# Shaping an antibody interface against a DUF4332 domain

A lone tryptophan, in a loop just beyond a helix, marks the site considered here. The target is a DUF4332 domain-containing protein from unclassified Chloroflexota, possibly one domain of it, and the binder is an antibody Fv. All structures and outcomes are computed, not measured.

Target sequence: MDGLDRLPPRAGGSAAADVRIRALAVWPGLDRKKLARTCGDPVRVARLVERRTALPRESIIGILEGRS

Starting design: VH: QVQLVQSGGEVKKPGASVKVSCKASGYTLLLYAMSWVRQAPGQGLEWMGWIFAGAGNTNYEQKFQGRVTMTTDTSTGTAYMELRSLTSDDTAVYYCARLEFTVSDGALLLLMDVWGQGTTVTVSS VL: DIQLTQSPDSLAVSLGERATINCKSSQSLSDSSSGKDPLAWYQQKPGQPPKLLIYWASTRASGVPDRFSGSGSGTDFTLTISSLQAEDVAVYYCQQSYGTTITFGGGTKVDIK

The predicted pose of the binder on its target:
């Protein structure tokens, strides 16, 4: 099995794929179809994640974008 | 400068628990995972698990499921690893290490770029 | 689960000579779309914590001398020290992170002959 479970193809390029890969690595219980529908937009992905953590949205986006 | 400073060595009896602390400085603990790795005397490195500090999500190695609890206190920048029901087989140096979730070309790599100095835990009857 | 087997368990190499360390994975580590391998190498000197040397199988970490190089893909990986120095006496570990779990190889002790 390659790293994470295979994600369906998406528009949005490699940066969008990176966001989705990080999201699933940190929050493996995310719904893969809903995650795919975000097209890797960090704000849309953060909306999915907000229900699973008490973190503020800006921190979630920081994690998703790989920024310190 | 990024640093991880661990609590001092401990001597424990079988059946007890140990809680090792790891104080992070020089970076935003919230945005990284912390990995815990141990090394028994004369032996290799053994990964125990990681916690994503801000999210609180954990991934424990199967061997330690049910015996280990990893937590963070983001207000103090400190990570903790508690190991319960100790036996002499748990005698080891315990390391914390900052774990980076690195993604390149759609591939994921977890790497430990900064390590604490280690905490020696001795379990003797 | 993925097992990493290092060989040899130990080696002795004369100063200035080449040291070669192998790491074999029980299954391919390569990412199916990119071909990238989530494999890293660490150096541990006596009494010290491990230090990151190589990641993505062949990328040298910051500050690591260019005598250290990594190669290989899939299941077979190699760490090479092209001209062994006295300060390179250490135990070397490979590490994989396929699927967000981490496994270390058993280590290879490098000494001066």
């Amino acid at each position: 099995m390659d790293g994470l479970d295979r994600l369906p193809p998406r528009a949005g390029g490699s940066a969008a794929a990176d966001v989705r890969i990080r999201a699933l690595a940190v929050w493996p219980g995310l719904d893969r179809k809903k995650l795919a529908r975000t097209c890797g937009d960090p704000v849309r992905v953060a909306r999915l994640v907000e229900r699973r953590t008490a973190l503020p949205r800006e921190s979630i986006i920081g994690i998703l974008e790989g920024r310190s | 400068q990024v640093q991880l400073v661990q609590s001092g060595g401990e001597v424990k009896k079988p059946g007890a628990s140990v809680k090792v602390s790891c104080k992070a400085s020089g970076y935003t603990l919230l945005l990284y995972a912390m990995s815990w790795v141990r090394q028994a005397p004369g032996q290799g490195l053994e990964w125990m698990g990681w916690i994503f500090a801000g999210a609180g999500n954990t991934n424990y190695e199967q061997k330690f499921q049910g015996r280990v609890t990893m937590t963070t206190d983001t207000s103090t920048g400190t990570a903790y690893m508690e190991l319960r029901s100790l036996t002499s087989d748990d005698t080891a140096v315990y390391y914390c290490a900052r774990l980076e979730f690195t993604v390149s070309d759609g591939a994921l790599l977890l790497l430990m770029d900064v390590w604490g100095q280690g905490t020696t835990v001795t379990v003797s009857s | 689960d993925i097992q990493l087997t290092q060989s040899p368990d130990s080696l002795a190499v004369s100063l200035g000579e080449r040291a070669t360390i192998n790491c074999k994975s029980s299954q391919s580590l390569s990412d199916s779309s990119s071909g990238k391998d989530p494999l890293a190498w660490y150096q541990q000197k006596p009494g010290q914590p491990p230090k990151l040397l190589i990641y993505w199988a062949s990328t040298r970490a910051s500050g690591v001398p260019d005598r250290f190089s990594g190669s290989g893909s899939g299941t077979d990986f190699t760490l090479t020290i092209s001209s062994l120095q006295a300060e390179d006496v250490a135990v070397y570990y490979c590490q994989q992170s396929y699927g967000t779990t981490i496994t270390f190889g058993g280590g290879t002790k490098v000494d001066i002959k």

Numbering is sequential along each chain. Binder residues carry HC (heavy chain) or LC (light chain); unprefixed residues belong to the target. Each round is compared with the reference, the best design so far.

## Round 1: HC L31N and HC W50Y

Introducing HC L31N and HC W50Y decreases predicted affinity. In the reference, HC L31 lies against G62 and S68, while HC W50 grazes A25. The variant has no reliable pose. Both substitutions remove nonpolar surface, so either could be responsible, and neither is kept.

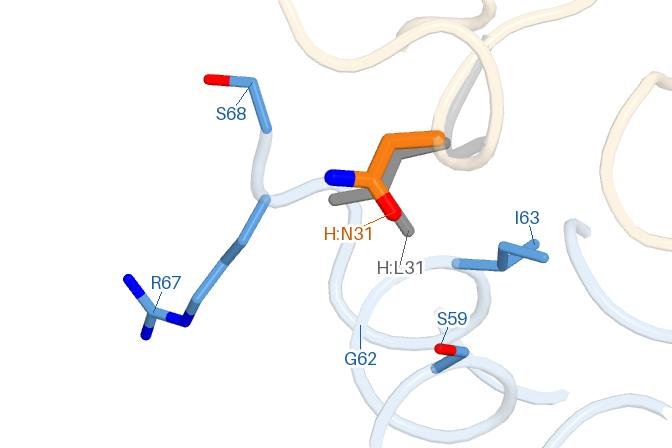
HC L31N overlaid on the reference pose near G62 and S68, with the old side chain gray, the new one orange and target residues blue. Each close-up shows one of several predicted models, with close polar atoms joined by dashes; some don't hold up in repeat predictions, and the text doesn't count them.

## Round 2: HC F52L and HC V103A

Together, HC F52L and HC V103A give a severely compromised predicted affinity, and are discarded. HC F52 covers V26 and I63, and HC V103 meets D18, I21 and R22. With both shrunk, the model cannot place the binder confidently. Losing the aromatic ring over a hydrophobic patch is a plausible but untested cause.

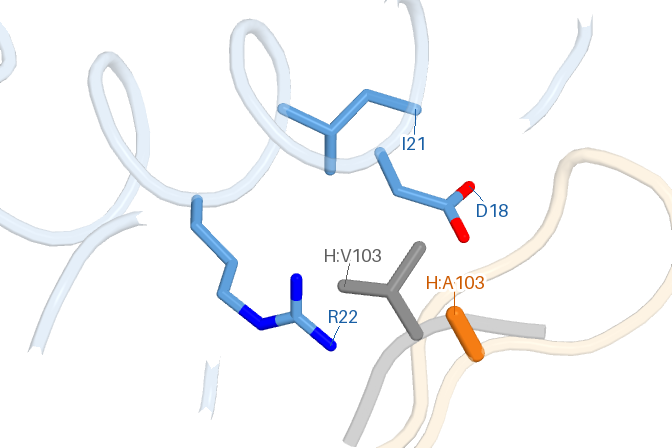
HC V103A overlaid on the reference pose beside D18, I21 and R22.

## Round 3: HC G106N and LC Y98S

HC G106N with LC Y98S roughly ties the reference in predicted binding. HC G106 only brushes D18 and I21, whereas asparagine rests on I21. LC S98 gives up the tyrosine's contact with D2. These changes may cancel or simply matter little. The reference stands.

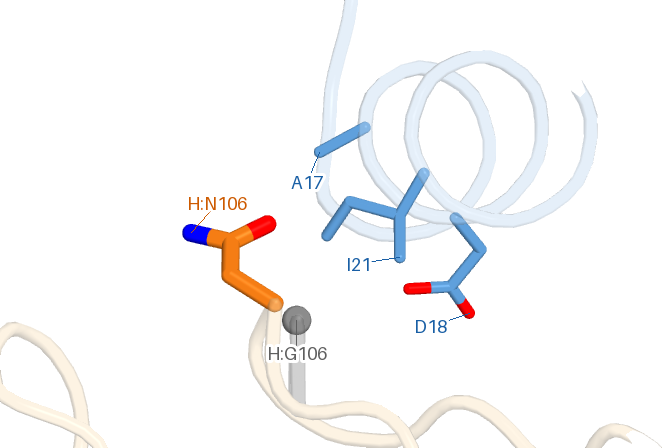
HC G106N near A17, D18 and I21.

## Round 4: HC G54Y and HC N57G

Compared with the reference, the binder carrying HC G54Y and HC N57G shows a large loss of predicted affinity. HC G54 sits at the edge of L55, and HC N57 hydrogen-bonds to the V26 backbone. No dependable pose remains. Tyrosine may crowd the target, while glycine removes the bonding side chain. Both are dropped.

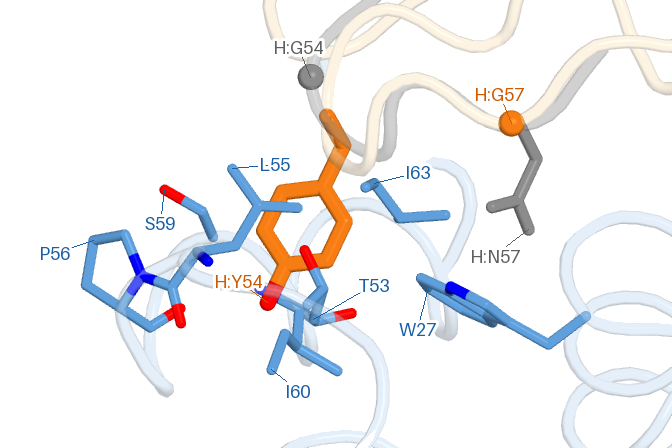
HC G54Y and HC N57G overlaid on the reference pose near W27, T53 and L55.

## Round 5: HC L30F and HC V103A

Introducing HC L30F and HC V103A increases predicted affinity, making this the new reference. HC F30 settles on S59, where leucine only skimmed L55, S59 and I63. HC A103 keeps D18 but releases I21 and R22. Nearby, the HC S104 backbone now hydrogen-bonds to D18, and HC D105 bonds to S14 through backbone and side chain.

A smaller residue may let CDR-H3 approach the helix, although neither substitution is isolated. The result also points toward HC F52L as the liability in round 2.

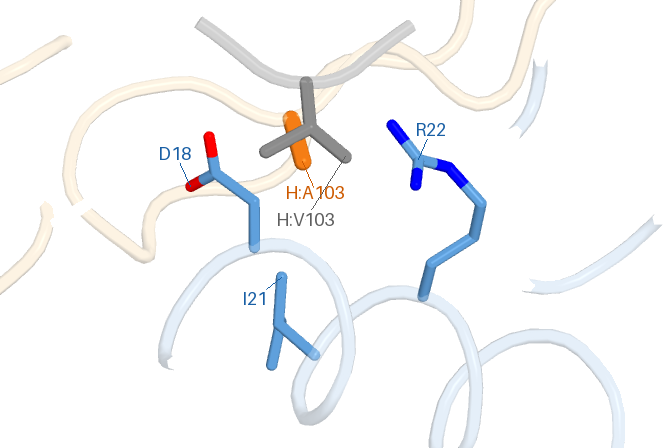
HC V103A beside D18, I21 and R22.

## Round 6: HC N57S and HC F101I

The pair HC N57S and HC F101I compromises predicted affinity and is not retained. Serine preserves the hydrogen bond to the V26 backbone. Isoleucine preserves the backbone bond to R22 but loses the ring's packing against A25 and V26, the likelier cost. HC L108 gains I21, while HC S104 loses its bond to D18.

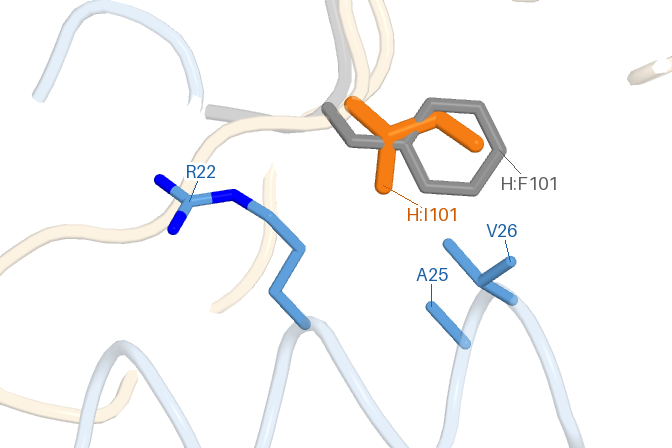
HC F101I beside R22, A25 and V26.

## Round 7: HC L108H

With HC L108H, the advantage in predicted binding goes heavily to the reference. Leucine lies against A25, whereas the histidine variant yields no trustworthy pose. A rigid, polar ring seems a poor match for the nonpolar helix face around I21 and A25.

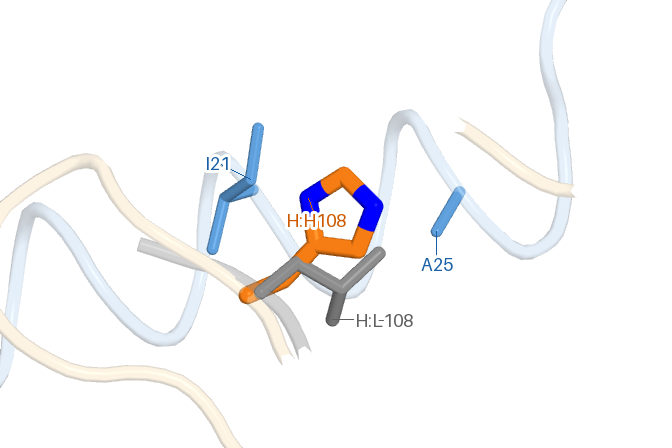
HC L108H overlaid on the reference pose near I21 and A25.

## Round 8: HC G54K and HC G106L

The binder carrying HC G54K and HC G106L shows a steep loss of predicted affinity and is set aside. HC G54 borders L55, and the HC G106 backbone hydrogen-bonds to D18. The variant's placement is uncertain. Either new side chain could obstruct a close backbone approach, though asparagine was accommodated at HC 106 in the earlier reference.

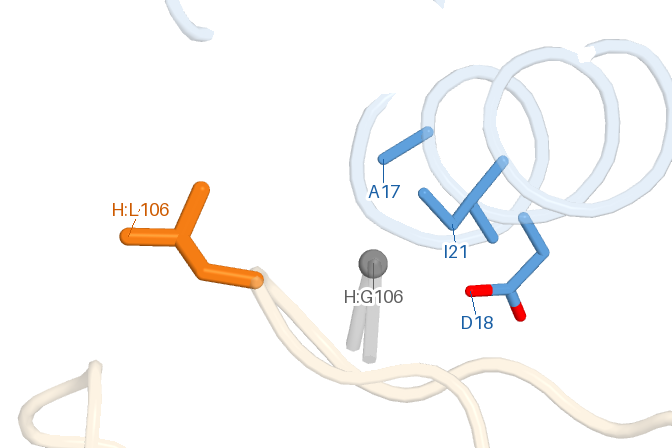
HC G106L overlaid on the reference pose near A17, D18 and I21.

## Round 9: HC Y32D and HC A55S

Introducing HC Y32D and HC A55S sharply decreases predicted affinity, so neither is kept. HC Y32 has no persistent target contact in this reference, while HC A55 nestles against W27. No convincing pose emerges. A hydroxyl may suit the indole less well than a methyl group does, or aspartate may disturb CDR-H1.

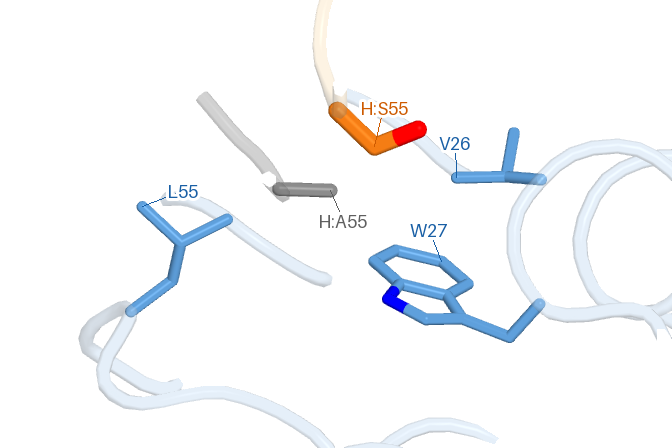
HC A55S near V26, W27 and L55.

## Round 10: HC G56P

HC G56P gives a greatly improved predicted affinity and becomes the reference. Glycine made no lasting contact, and proline merely grazes R52. The important changes appear next door: the backbones of HC G54 and HC A55 gain hydrogen bonds to T53 and W27, respectively. HC F30 shifts from S59 to L55, and HC L31 leaves G62.

Proline restricts backbone rotation, so it probably holds CDR-H2 in a shape that complements the target's loops.

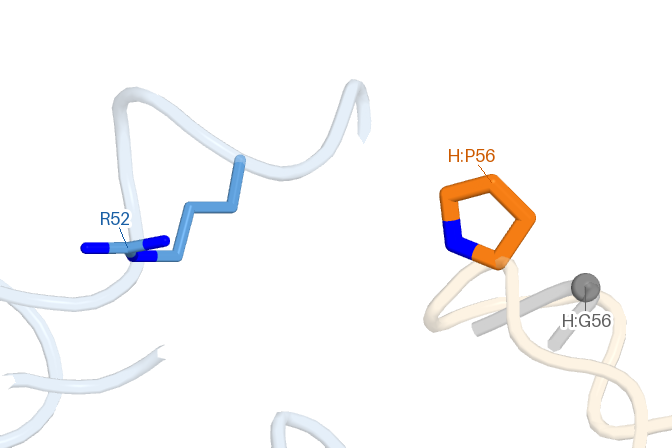
HC G56P beside R52.

## Round 11: HC G54W

Against HC G54W, the reference wins by a wide margin in predicted binding. The glycine backbone bonds to T53, but with tryptophan the pose becomes unreliable. This single substitution agrees with the tyrosine and lysine variants, suggesting that HC 54 has no room for a large side chain.

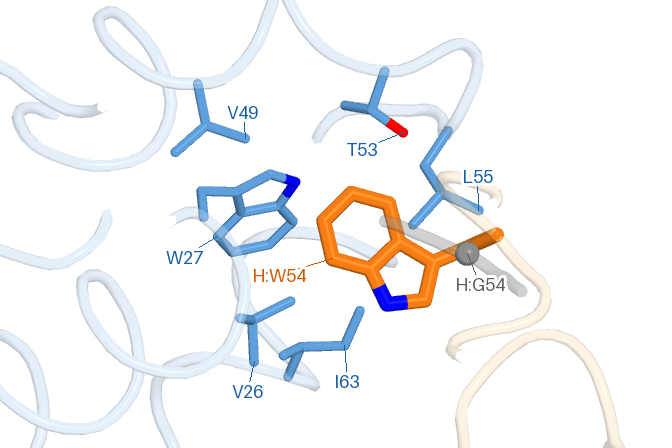
HC G54W overlaid on the reference pose near W27, T53 and L55.

## Round 12: LC G35S and LC Y98E

The binder carrying LC G35S and LC Y98E shows essentially no change in predicted affinity. Neither position holds a steady target contact before or after, which probably explains the tolerance. HC L108 picks up I21 without evident benefit, and the reference stays.

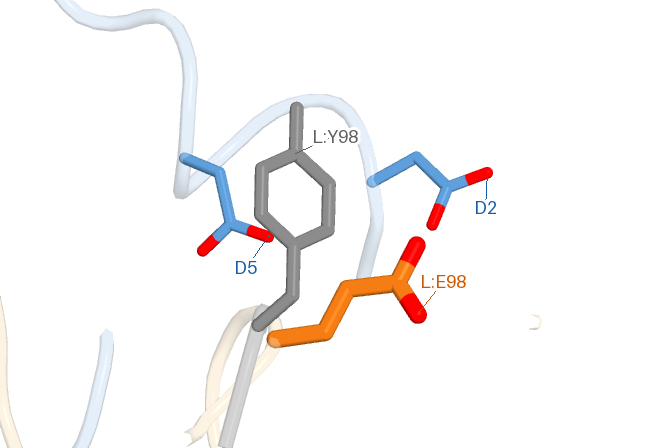
LC Y98E with D2 and D5.

## Round 13: HC F30K

Introducing HC F30K greatly decreases predicted affinity, and it is rejected. Phenylalanine rests on L55, whereas lysine leaves the binder without a well-defined pose. A charged group is presumably costly against this hydrophobic neighbor.

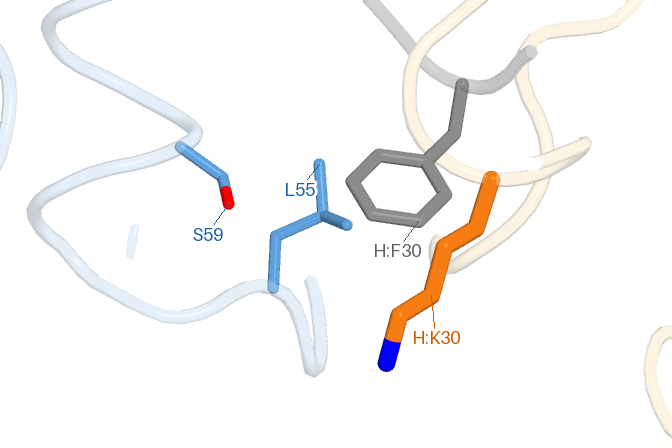
HC F30K near L55 and S59.

## Round 14: HC G106L and LC T100L

Combined, HC G106L and LC T100L give a badly compromised predicted affinity and are dropped. In the reference, HC G106 bonds to D18 through its backbone and LC T100 touches A25. The variant cannot be placed reliably. Leucine at HC 106 has now accompanied two large losses, although never alone.

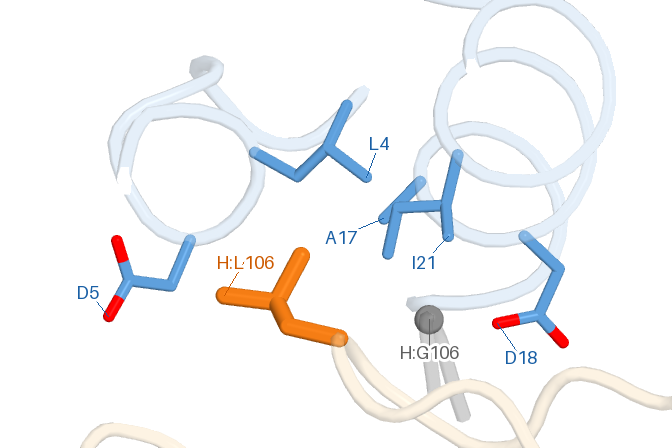
HC G106L near A17, D18 and I21.

## Round 15: HC F30L and LC D37N

HC F30L with LC D37N takes the advantage in predicted binding and replaces the reference. The restored leucine contacts L55, as phenylalanine did. LC 37 has no steady target contact as either aspartate or asparagine. The contacts do not explain the gain, and neither substitution can be credited alone.

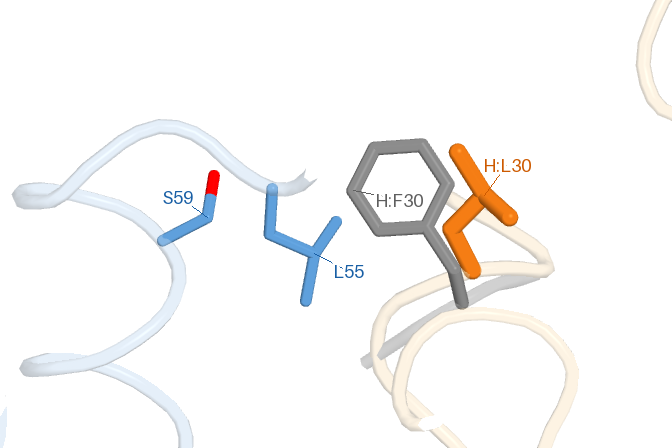
HC F30L beside L55 and S59.

## Round 16: HC T102P

The binder carrying HC T102P shows a large loss of predicted affinity and is not adopted. Threonine has no stable target contact, and proline only brushes R22, but HC D105 loses its side-chain hydrogen bond to S14. Here, proline's constraint may distort CDR-H3.

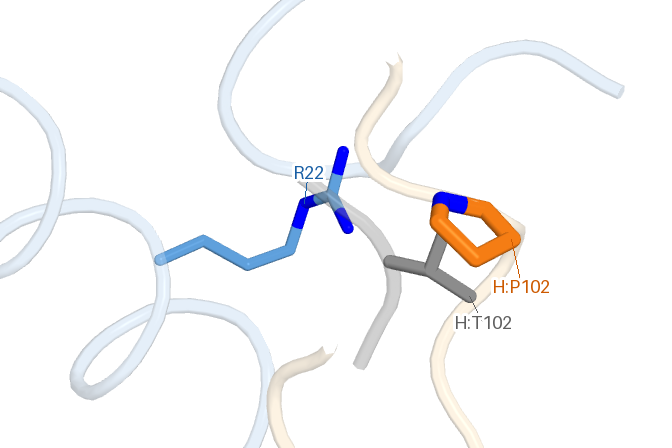
HC T102P beside R22.

## The resulting design

The best design comes from round 15. It carries HC G56P, HC V103A and LC D37N, and has a confidently modelled interface, with predicted binding far better than at the start.

Final design: VH: QVQLVQSGGEVKKPGASVKVSCKASGYTLLLYAMSWVRQAPGQGLEWMGWIFAGAPNTNYEQKFQGRVTMTTDTSTGTAYMELRSLTSDDTAVYYCARLEFTASDGALLLLMDVWGQGTTVTVSS VL: DIQLTQSPDSLAVSLGERATINCKSSQSLSDSSSGKNPLAWYQQKPGQPPKLLIYWASTRASGVPDRFSGSGSGTDFTLTISSLQAEDVAVYYCQQSYGTTITFGGGTKVDIK

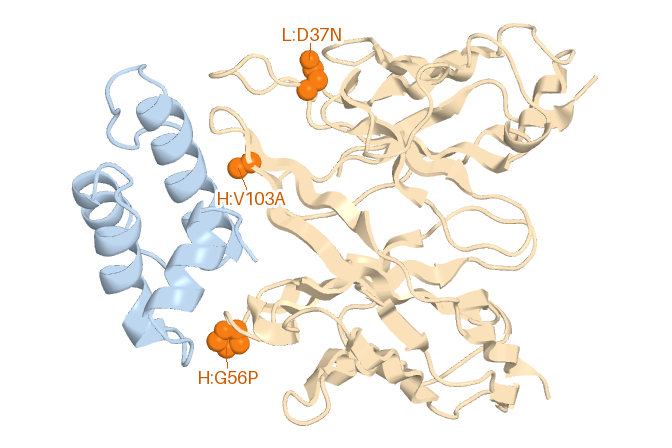
The final complex, with the target pale blue, the binder pale orange and side chains differing from the start as orange spheres.

## What this target wants

The predictions favor nonpolar cover for the target's hydrophobic patches: leucine or phenylalanine at HC 30 against L55, HC L31 against S59 and I63, and HC F52 over V26 and I63. HC F101 covers A25 and V26, with HC L108 and LC T100 also meeting A25.

They also favor close backbone approach. In CDR-H2, small HC G54 and HC A55, apparently braced by HC P56, bond to T53 and W27, while polar HC N57 reaches the V26 backbone. In CDR-H3, compact HC A103 and HC G106 sit by D18, and HC D105 bonds to S14 and D18.

The clearest substitutions to avoid are bulk at HC 54, lysine at HC 30, histidine at HC 108 and proline at HC 102. On paired evidence only, the predictions also disfavor leucine at HC 106 and removing the rings at HC 52 or HC 101.